Researcher: The target is a SET domain-containing protein from Actinomycetes, possibly just one domain of it: MSTSTFYEVADDRPAGAGLVAAAPIAAGTAVADFADRPVHTVPSVYTIQVGVAEHVDSPTVRYLNHSCAANVFVDTVARIVITMRAIGQGEELTFFYPSTEWAMVRPFACLCAAPDCIGMVQGAYFLPSDVLARYPLSPHIRKLDADRGGPSRDRPPVPGSGS

The starting design is a 67-residue minibinder: RRIEEYFIFLYNLFKDDEEAFEIFRKFLEDFMENYDDDDDDNILYLYEFSRSLIKKFAKKFEKERRR

Modelled complex:
């Protein structure tokens, strides 16, 4: 694997394999590009969803772990990984998995200590629309959220029914 | 359905911890008696419960956060 100037794979951490900053990285930096990767229609545990039925496997993006307080954004249109804030040397690069994944092949419990931790990482389908609104999302996730009713703008409220 | 997959995930997560499972079971019974539709208010309630329960028992899951 070629070594990037931005990150390296660290695989002996308590949390398992991940990408860590090899040096300080400024906010707004494109640290990886995966536009050269083939698009598949069937997801796996290693793919990142880039459209409604479009999934990509990348040797760099597959090592990005989830965080509810993520420091990178995976831009599925430009097919880049871009930092959302300055990242210190040795700090792990993480993104918010529901920002790209609608329904994950292998959901898991998130153990971060963040007060806003979502607890279960299953994909955006499983999160309330009001929770999704707190995060930057890929266009296909925004579309899928809107199509199911979004933050209740297109559905009449349920009037006091207990059903 | 989204609610059913929530409960399947929580069941599999807590089935081997008697204390956590009993809290989950009581919540499930109350939730199903009062509502079983996918509207956003009920999903938000389920979401907040799930977060609370996972946070309470987090130390028991210390190595399960990977793809």
């Amino acid at each position: 694997m070629s070594t990037s100037t931005f990150y390296e794979v660290a695989d002996d951490r308590p949390a398992g394999a991940g990408l860590v900053a090899a040096a300080p990285i400024a906010a707004g930096t494109a640290v990886a590009d995966f536009a050269d990767r083939p698009v598949h229609t069937v997801p796996s545990v290693y793919t990142i969803q880039v459209g409604v039925a479009e999934h990509v496997d990348s040797p760099t993006v597959r090592y990005l772990n989830h965080s509810c307080a993520a420091n990178v954004f995976v831009d599925t249109v430009a097919r880049i990984v871009i930092t959302m804030r300055a990242i210190g040397q040795g700090e792990e690069l993480t993104f918010f998995y529901p920002s790209t994944e609608w329904a994950m092949v292998r959901p898991f419990a998130c153990l971060c200590a963040a007060p806003d931790c979502i607890g279960m990482v299953q994909g955006a389908y499983f999160l309330p629309s009001d929770v999704l609104a707190r995060y930057p999302l890929s266009p296909h996730i925004r579309k899928l959220d809107a199509d199911r009713g979004g933050p209740s703008r297109d559905r009449p409220p349920v009037p006091g029914s207990g059903s | 359905r989204r609610i059913e997959e929530y409960f399947i995930f929580l069941y599999n997560l807590f089935k081997d911890d008697e204390e956590a499972f009993e809290i989950f079971r009581k919540f499930l019974e109350d939730f199903m008696e009062n509502y079983d539709d996918d509207d956003d208010d009920n999903i938000l309630y389920l979401y907040e419960f799930s977060r609370s329960l996972i946070k309470k028992f987090a130390k028991k899951f210390e190595k399960e956060r990977r793809r």

How does it sit?

Modeller: Every structure and binding effect here comes from computation rather than experiment. On binder helix 1, Arg2, Glu5, Tyr6, Phe9, Leu10 and Leu13 cover the area around target Met120 and Phe126. On helix 3, Ile43, Leu44 and Tyr47 gather around target Pro128, Arg51 hydrogen-bonds to the target backbone, and Ile54 and Phe61 rest against target Met120 and Leu111, respectively.

Researcher: Is the E5D/D40V variant worth synthesizing for tighter binding?

Modeller: No, it is predicted to bind worse than the start. Binder Glu5 lies against target Phe126, while Asp40 on helix 3 has no stable partner. The shorter aspartate may not reach that ring, but the variant has no reliable pose, and neither substitution is isolated.

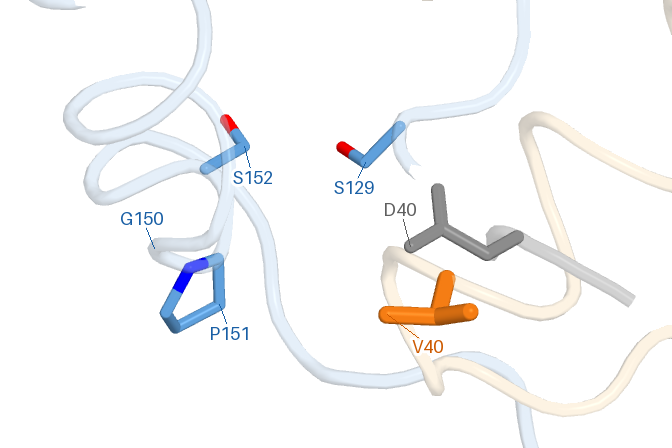
D40V, with the old side chain in gray, the new in orange, and target Ser129, Gly150, Pro151 and Ser152 in blue. Each close-up shows one of several predicted models, with close polar atoms joined by dashes; the discussion ignores those that don't recur across predictions.

Researcher: Does R51Y weaken or strengthen the association?

Modeller: It weakens it, in the prediction. Binder Arg51 hydrogen-bonds to the backbone of target Pro115 and Cys117 and leans on Ile118. The variant's placement is uncertain, but a rigid tyrosine probably cannot reproduce those bonds.

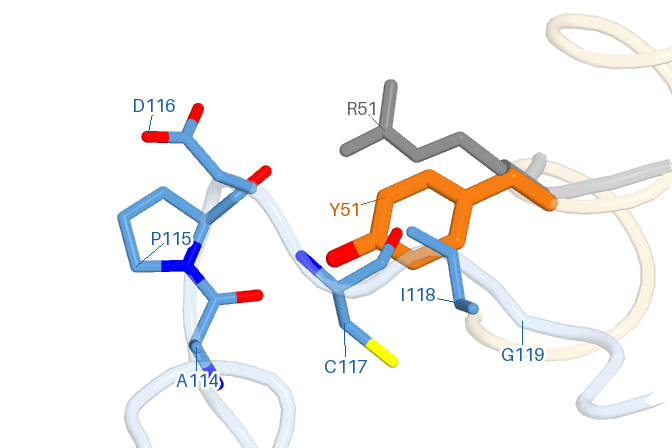
R51Y beside target Pro115, Cys117 and Ile118.

Researcher: I'm tempted to drop F9R. Would I miss a better binder?

Modeller: Yes, keep it; predicted binding is far better. Binder Phe9 touches target Pro107, Phe108 and Met120. Arginine lies against Pro107, Gln122 and Phe126 and hydrogen-bonds to the backbone of Met104 and Gln122, suggesting that this part of the target rewards a donor. The pose shifts too: binder Leu13 moves from target Ala109 to Met120, and binder Tyr6 loses its backbone bond to target Phe126. This becomes the best design so far.

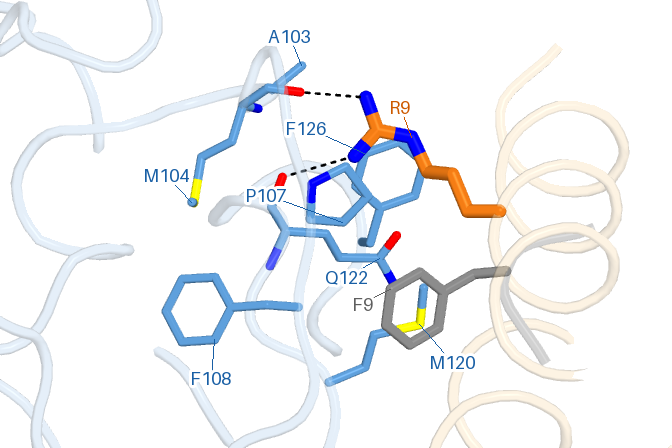
F9R among target Met104, Pro107, Gln122 and Phe126.

Researcher: Is L13K a stronger or weaker binder than that design?

Modeller: A much weaker one, as modelled, with no dependable pose. Leu13 on binder helix 1 covers target Met120, and a charged lysine probably suits that nonpolar side chain poorly.

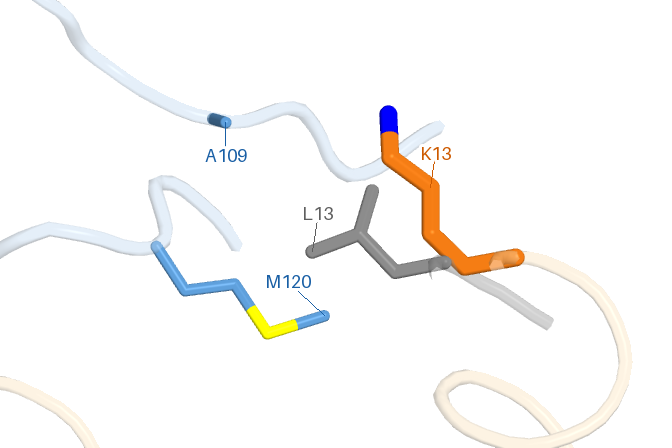
L13K near target Ala109 and Met120.

Researcher: Would Y35I be a gain or a loss?

Modeller: A large predicted loss. Tyr35 sits in a binder loop without a lasting target contact, and the variant cannot be placed reliably. The contacts don't explain this result.

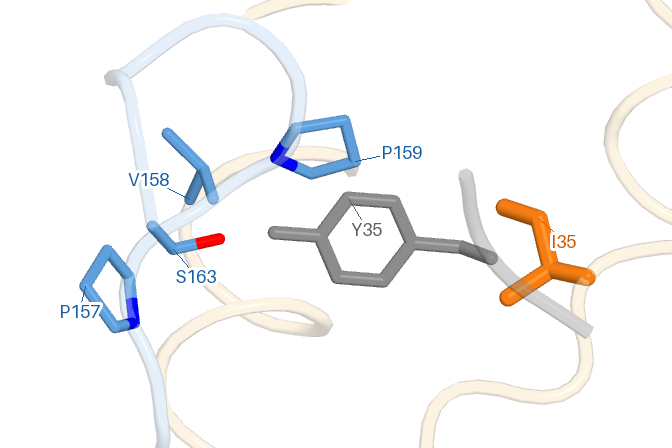
Y35I with target Pro157, Val158 and Pro159.

Researcher: Is Y6Q worth making?

Modeller: No, it is expected to bind far worse. Tyr6 on binder helix 1 rests against target Gln122 and Phe126. Glutamine yields no trustworthy pose, perhaps because it lacks the ring's broad packing surface.

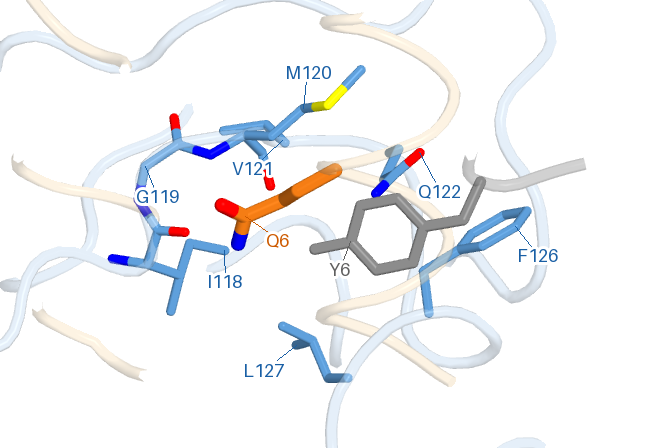
Y6Q beside target Met120, Gln122 and Phe126.

Researcher: Does Y6L/R9L weaken or strengthen binding?

Modeller: It greatly weakens predicted binding and leaves the pose unresolved. The binder gives up both the Tyr6 ring and Arg9's hydrogen bonds to target Met104 and Gln122, which a leucine side chain cannot make. Either loss could be responsible.

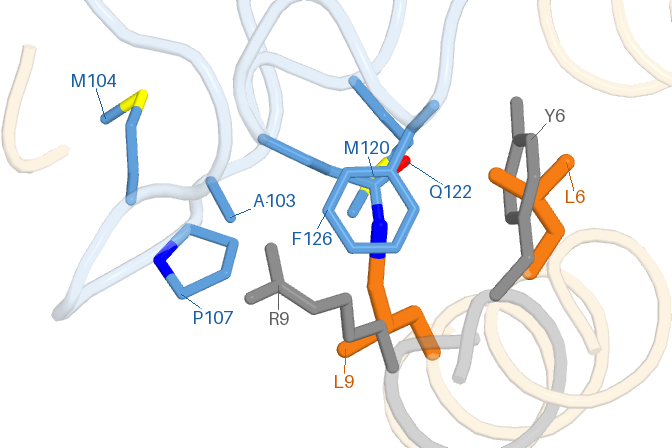
Y6L/R9L among target Met104, Gln122 and Phe126.

Researcher: Would dropping R65K mean missing a better binder?

Modeller: No, drop it; computed binding declines. Near the end of binder helix 3, either residue only grazes target Ala15. Elsewhere, binder Arg51 loses its bond to the backbone of target Pro115, which may contribute.

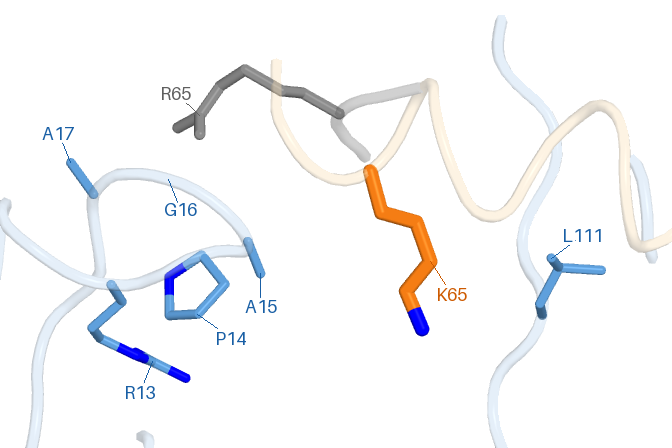
R65K near target Pro14, Ala15 and Leu111.

Researcher: Which describes A58R, a stronger binder or a weaker one?

Modeller: A stronger one, by prediction. Ala58 on binder helix 3 hardly reaches target Leu111, whereas arginine lies against it and hydrogen-bonds to its backbone. A long donor seems to bridge that gap, although binder Leu44 and Phe61 lose contacts. A58R joins F9R in the best design so far.

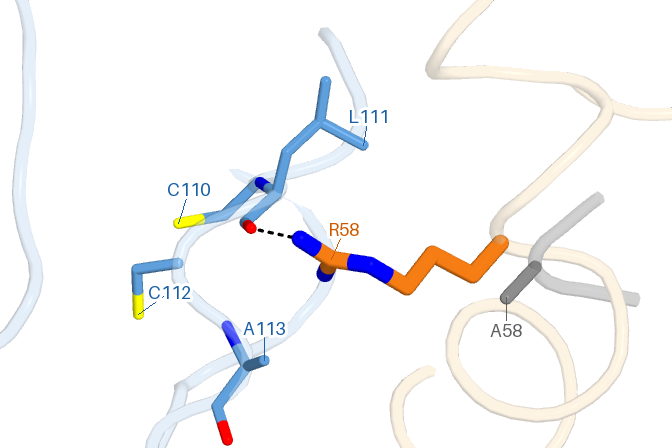
A58R beside target Cys110, Leu111 and Cys112.

Researcher: Is R65F a gain or a loss?

Modeller: A modelled loss. Binder Arg65 now rests on target Pro14 and Ala15, while phenylalanine turns to target Leu111. The new nonpolar contact apparently does not repay what is given up.

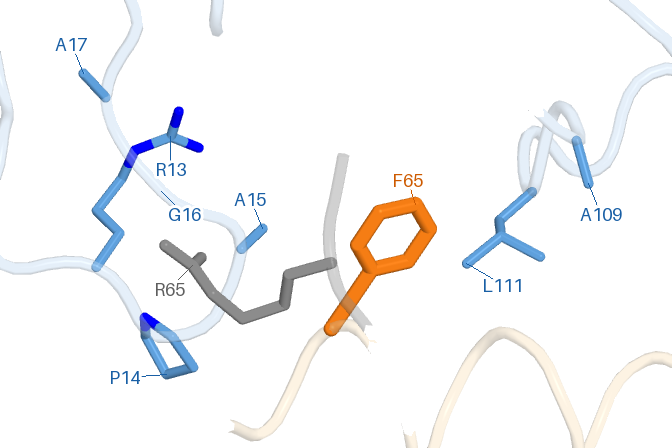
R65F with target Pro14, Ala15 and Leu111.

Researcher: Should I synthesize L13Q for tighter binding?

Modeller: No, predicted binding is far worse, with no clear pose. Glutamine is neutral, yet fares like lysine in place of binder Leu13. That suggests target Met120 needs a hydrophobic partner here, and avoiding charge is not enough.

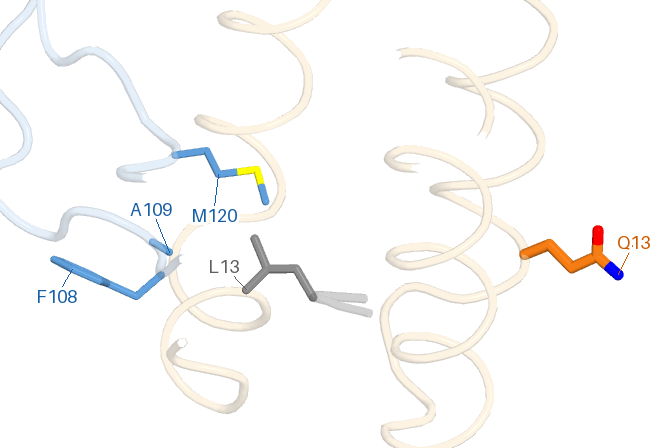
L13Q near target Phe108, Ala109 and Met120.

Researcher: Does R1G/R9H/D36E weaken or strengthen the association?

Modeller: It strengthens it, as computed. Binder His9 gives up arginine's backbone bonds, but hydrogen-bonds to target Gln122 and adds Met120 to its packing partners. Binder Tyr6, Leu44 and Phe61 also regain contacts. In the binder's loops, Gly1 brushes target Tyr125, where Arg1 had no steady partner, and position 36 stays unengaged. A compact polar ring may fit well, but histidine's share is not isolated. All three substitutions carry forward.

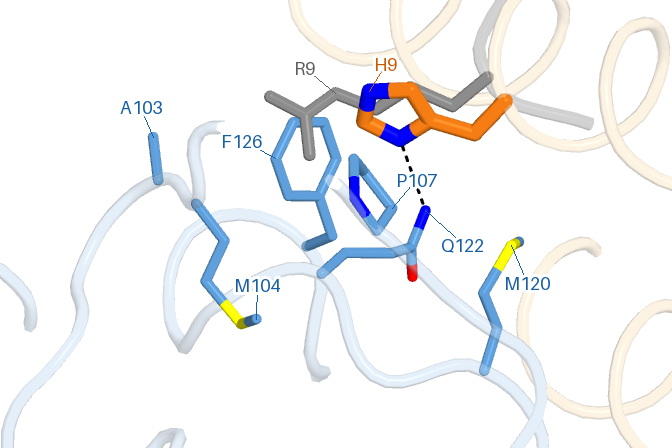
R9H among target Pro107, Met120, Gln122 and Phe126.

Researcher: If I drop I43V/R51K/I54L, do I miss a better binder?

Modeller: No, expected binding falls sharply, and no reliable pose emerges. On binder helix 3, Ile43 meets target Pro128, Arg51 bonds to the backbone of target Cys117, and Ile54 fits against target Ala109, Gly119 and Met120. These conservative substitutions alter reach and shape, and any of them could matter.

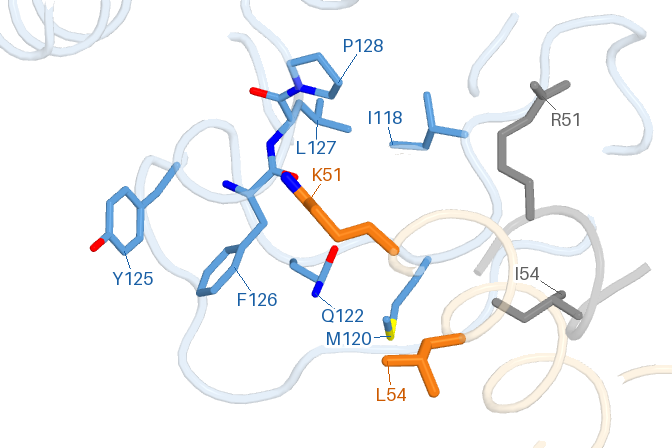
R51K and I54L with target Ile118, Met120 and Phe126.

Researcher: Is D40E/I43L stronger or weaker than the best design so far?

Modeller: Stronger, in the prediction. Binder Asp40 only skims target Pro151, while the longer Glu40 hydrogen-bonds to the backbone of target Ser129. Binder Leu43 keeps isoleucine's contact with target Pro128 and adds Phe126. Both plausibly help, and both are kept.

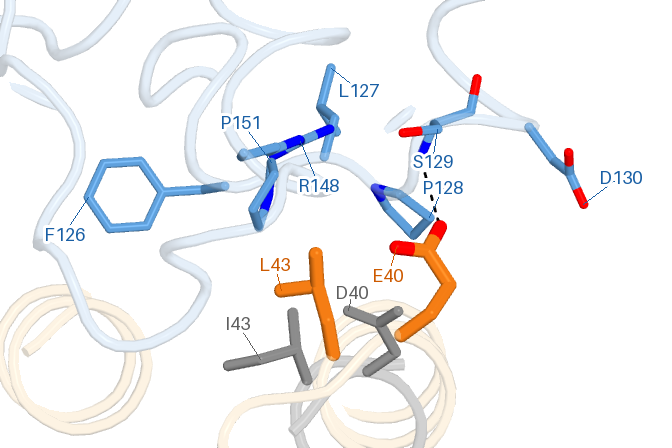
D40E/I43L beside target Phe126, Pro128 and Ser129.

Researcher: Would R2K/L43R/F61S be a gain or a loss?

Modeller: A large computed loss, with a shifted pose. Binder Lys2 keeps arginine's packing but loses its bond to the backbone of target Tyr125. Binder Arg43 leaves target Phe126 and Pro128 for Arg148, where like charges may repel. Binder Phe61 rests on target Ala109, whereas serine scarcely reaches target Leu111. The blame cannot be divided among them.

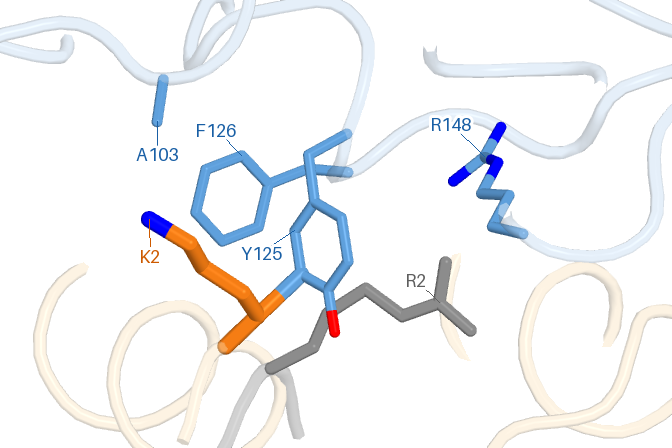
R2K near target Tyr125, Phe126 and Arg148.

Researcher: Is R2E/Y47Q/F61I worth synthesizing?

Modeller: No, it is predicted to bind far worse and has no settled pose. Glutamate could relieve repulsion between binder Arg2 and target Arg148, but cannot donate arginine's hydrogen bond. The binder also loses the Phe61 ring and the Tyr47 ring, which covers target Ile118, Leu127, Pro128 and Val131. Uncovering that hydrophobic patch is one plausible cause.

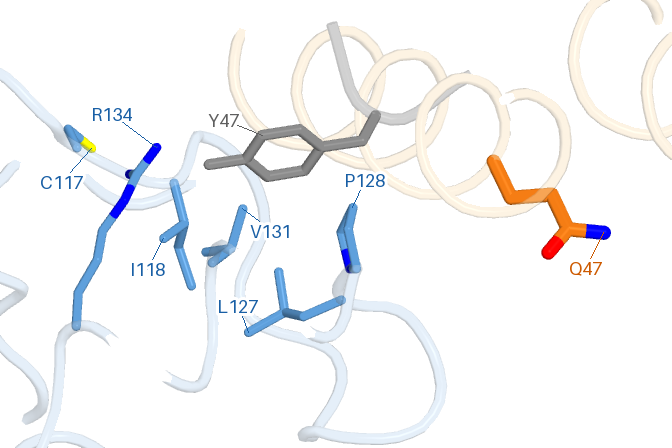
Y47Q among target Ile118, Leu127, Pro128 and Val131.

Researcher: Does R58E strengthen or weaken binding?

Modeller: It weakens modelled binding severely, leaving the placement uncertain. Binder Arg58 now hydrogen-bonds to the backbone of target Leu111 and Cys112. Glutamate cannot donate to backbone carbonyls and may repel them, which fits arginine's earlier advantage over alanine.

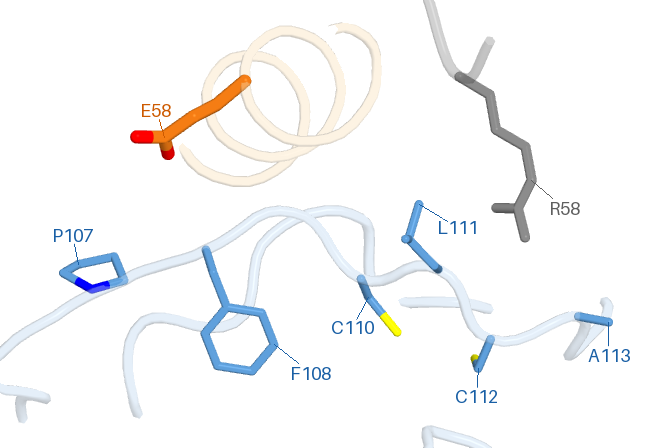
R58E beside target Leu111, Cys112 and Ala113.

Researcher: Would leaving out E40N cost me a better binder?

Modeller: No, predicted binding declines. Binder Asn40 loses glutamate's bond to target Ser129, and binder Leu10 loses contact with target Met120. Like aspartate, asparagine may be too short to reach.

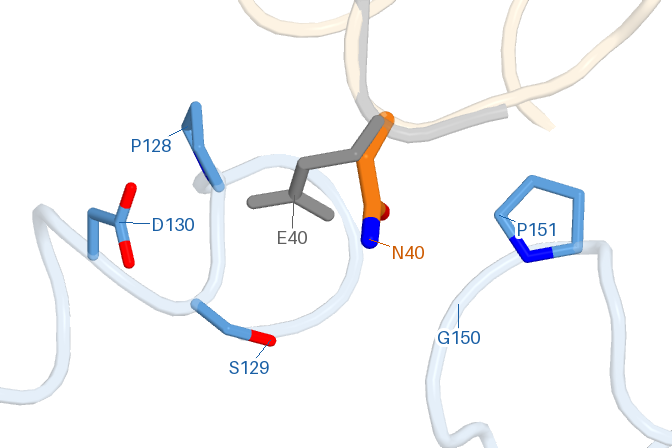
E40N near target Pro128, Ser129 and Asp130.

Researcher: Is I54V/E62Q a stronger binder or a weaker one?

Modeller: Neither; predicted binding is about the same, so it is not carried forward. The smaller binder Val54 keeps target Gly119 but loses Ala109 and Met120, and binder position 62 only grazes target Leu111 either way. Binder His9 and Arg58 also lose some contact, so the contacts don't explain the tie.

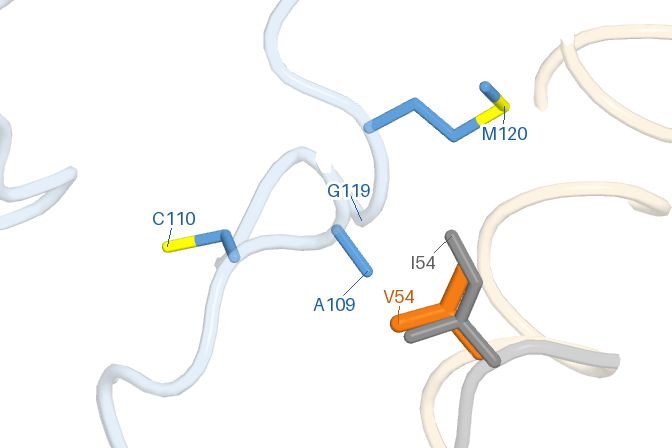
I54V beside target Ala109, Gly119 and Met120.

Researcher: Which design is best overall?

Modeller: The one carrying R1G/F9H/D36E/D40E/I43L/A58R relative to the start. It is predicted to bind far better, with a confidently modelled interface.

Its sequence is: GRIEEYFIHLYNLFKDDEEAFEIFRKFLEDFMENYEDDDEDNLLYLYEFSRSLIKKFRKKFEKERRR

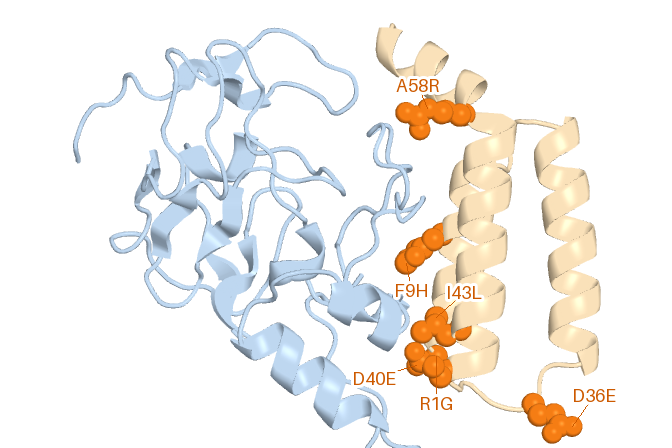
The whole final complex, with the target pale blue, the binder pale orange, and side chains that differ from the start as orange spheres.

Researcher: What does this target want from a binder?

Modeller: The predictions favor nonpolar cover over target Met120, Phe126 and Pro128. On the binder, that means an aromatic ring at position 6 and a hydrophobic side chain at 13. Leu43 and Tyr47 complete that surface, though their evidence comes only from combined substitutions. Binder position 9 does best with a residue that both packs and hydrogen-bonds, such as histidine or arginine.

Around that center, the predictions favor long side chains that reach the target backbone: arginine at binder positions 51 and 58, possibly also at 2, and glutamate at 40. They argue against lysine or glutamine at 13, losing the ring at 6, an acid at 58 and a shorter residue at 40. Binder Tyr35 and Arg65 are also best left alone, since replacing them lowers predicted binding despite their limited contact with the target.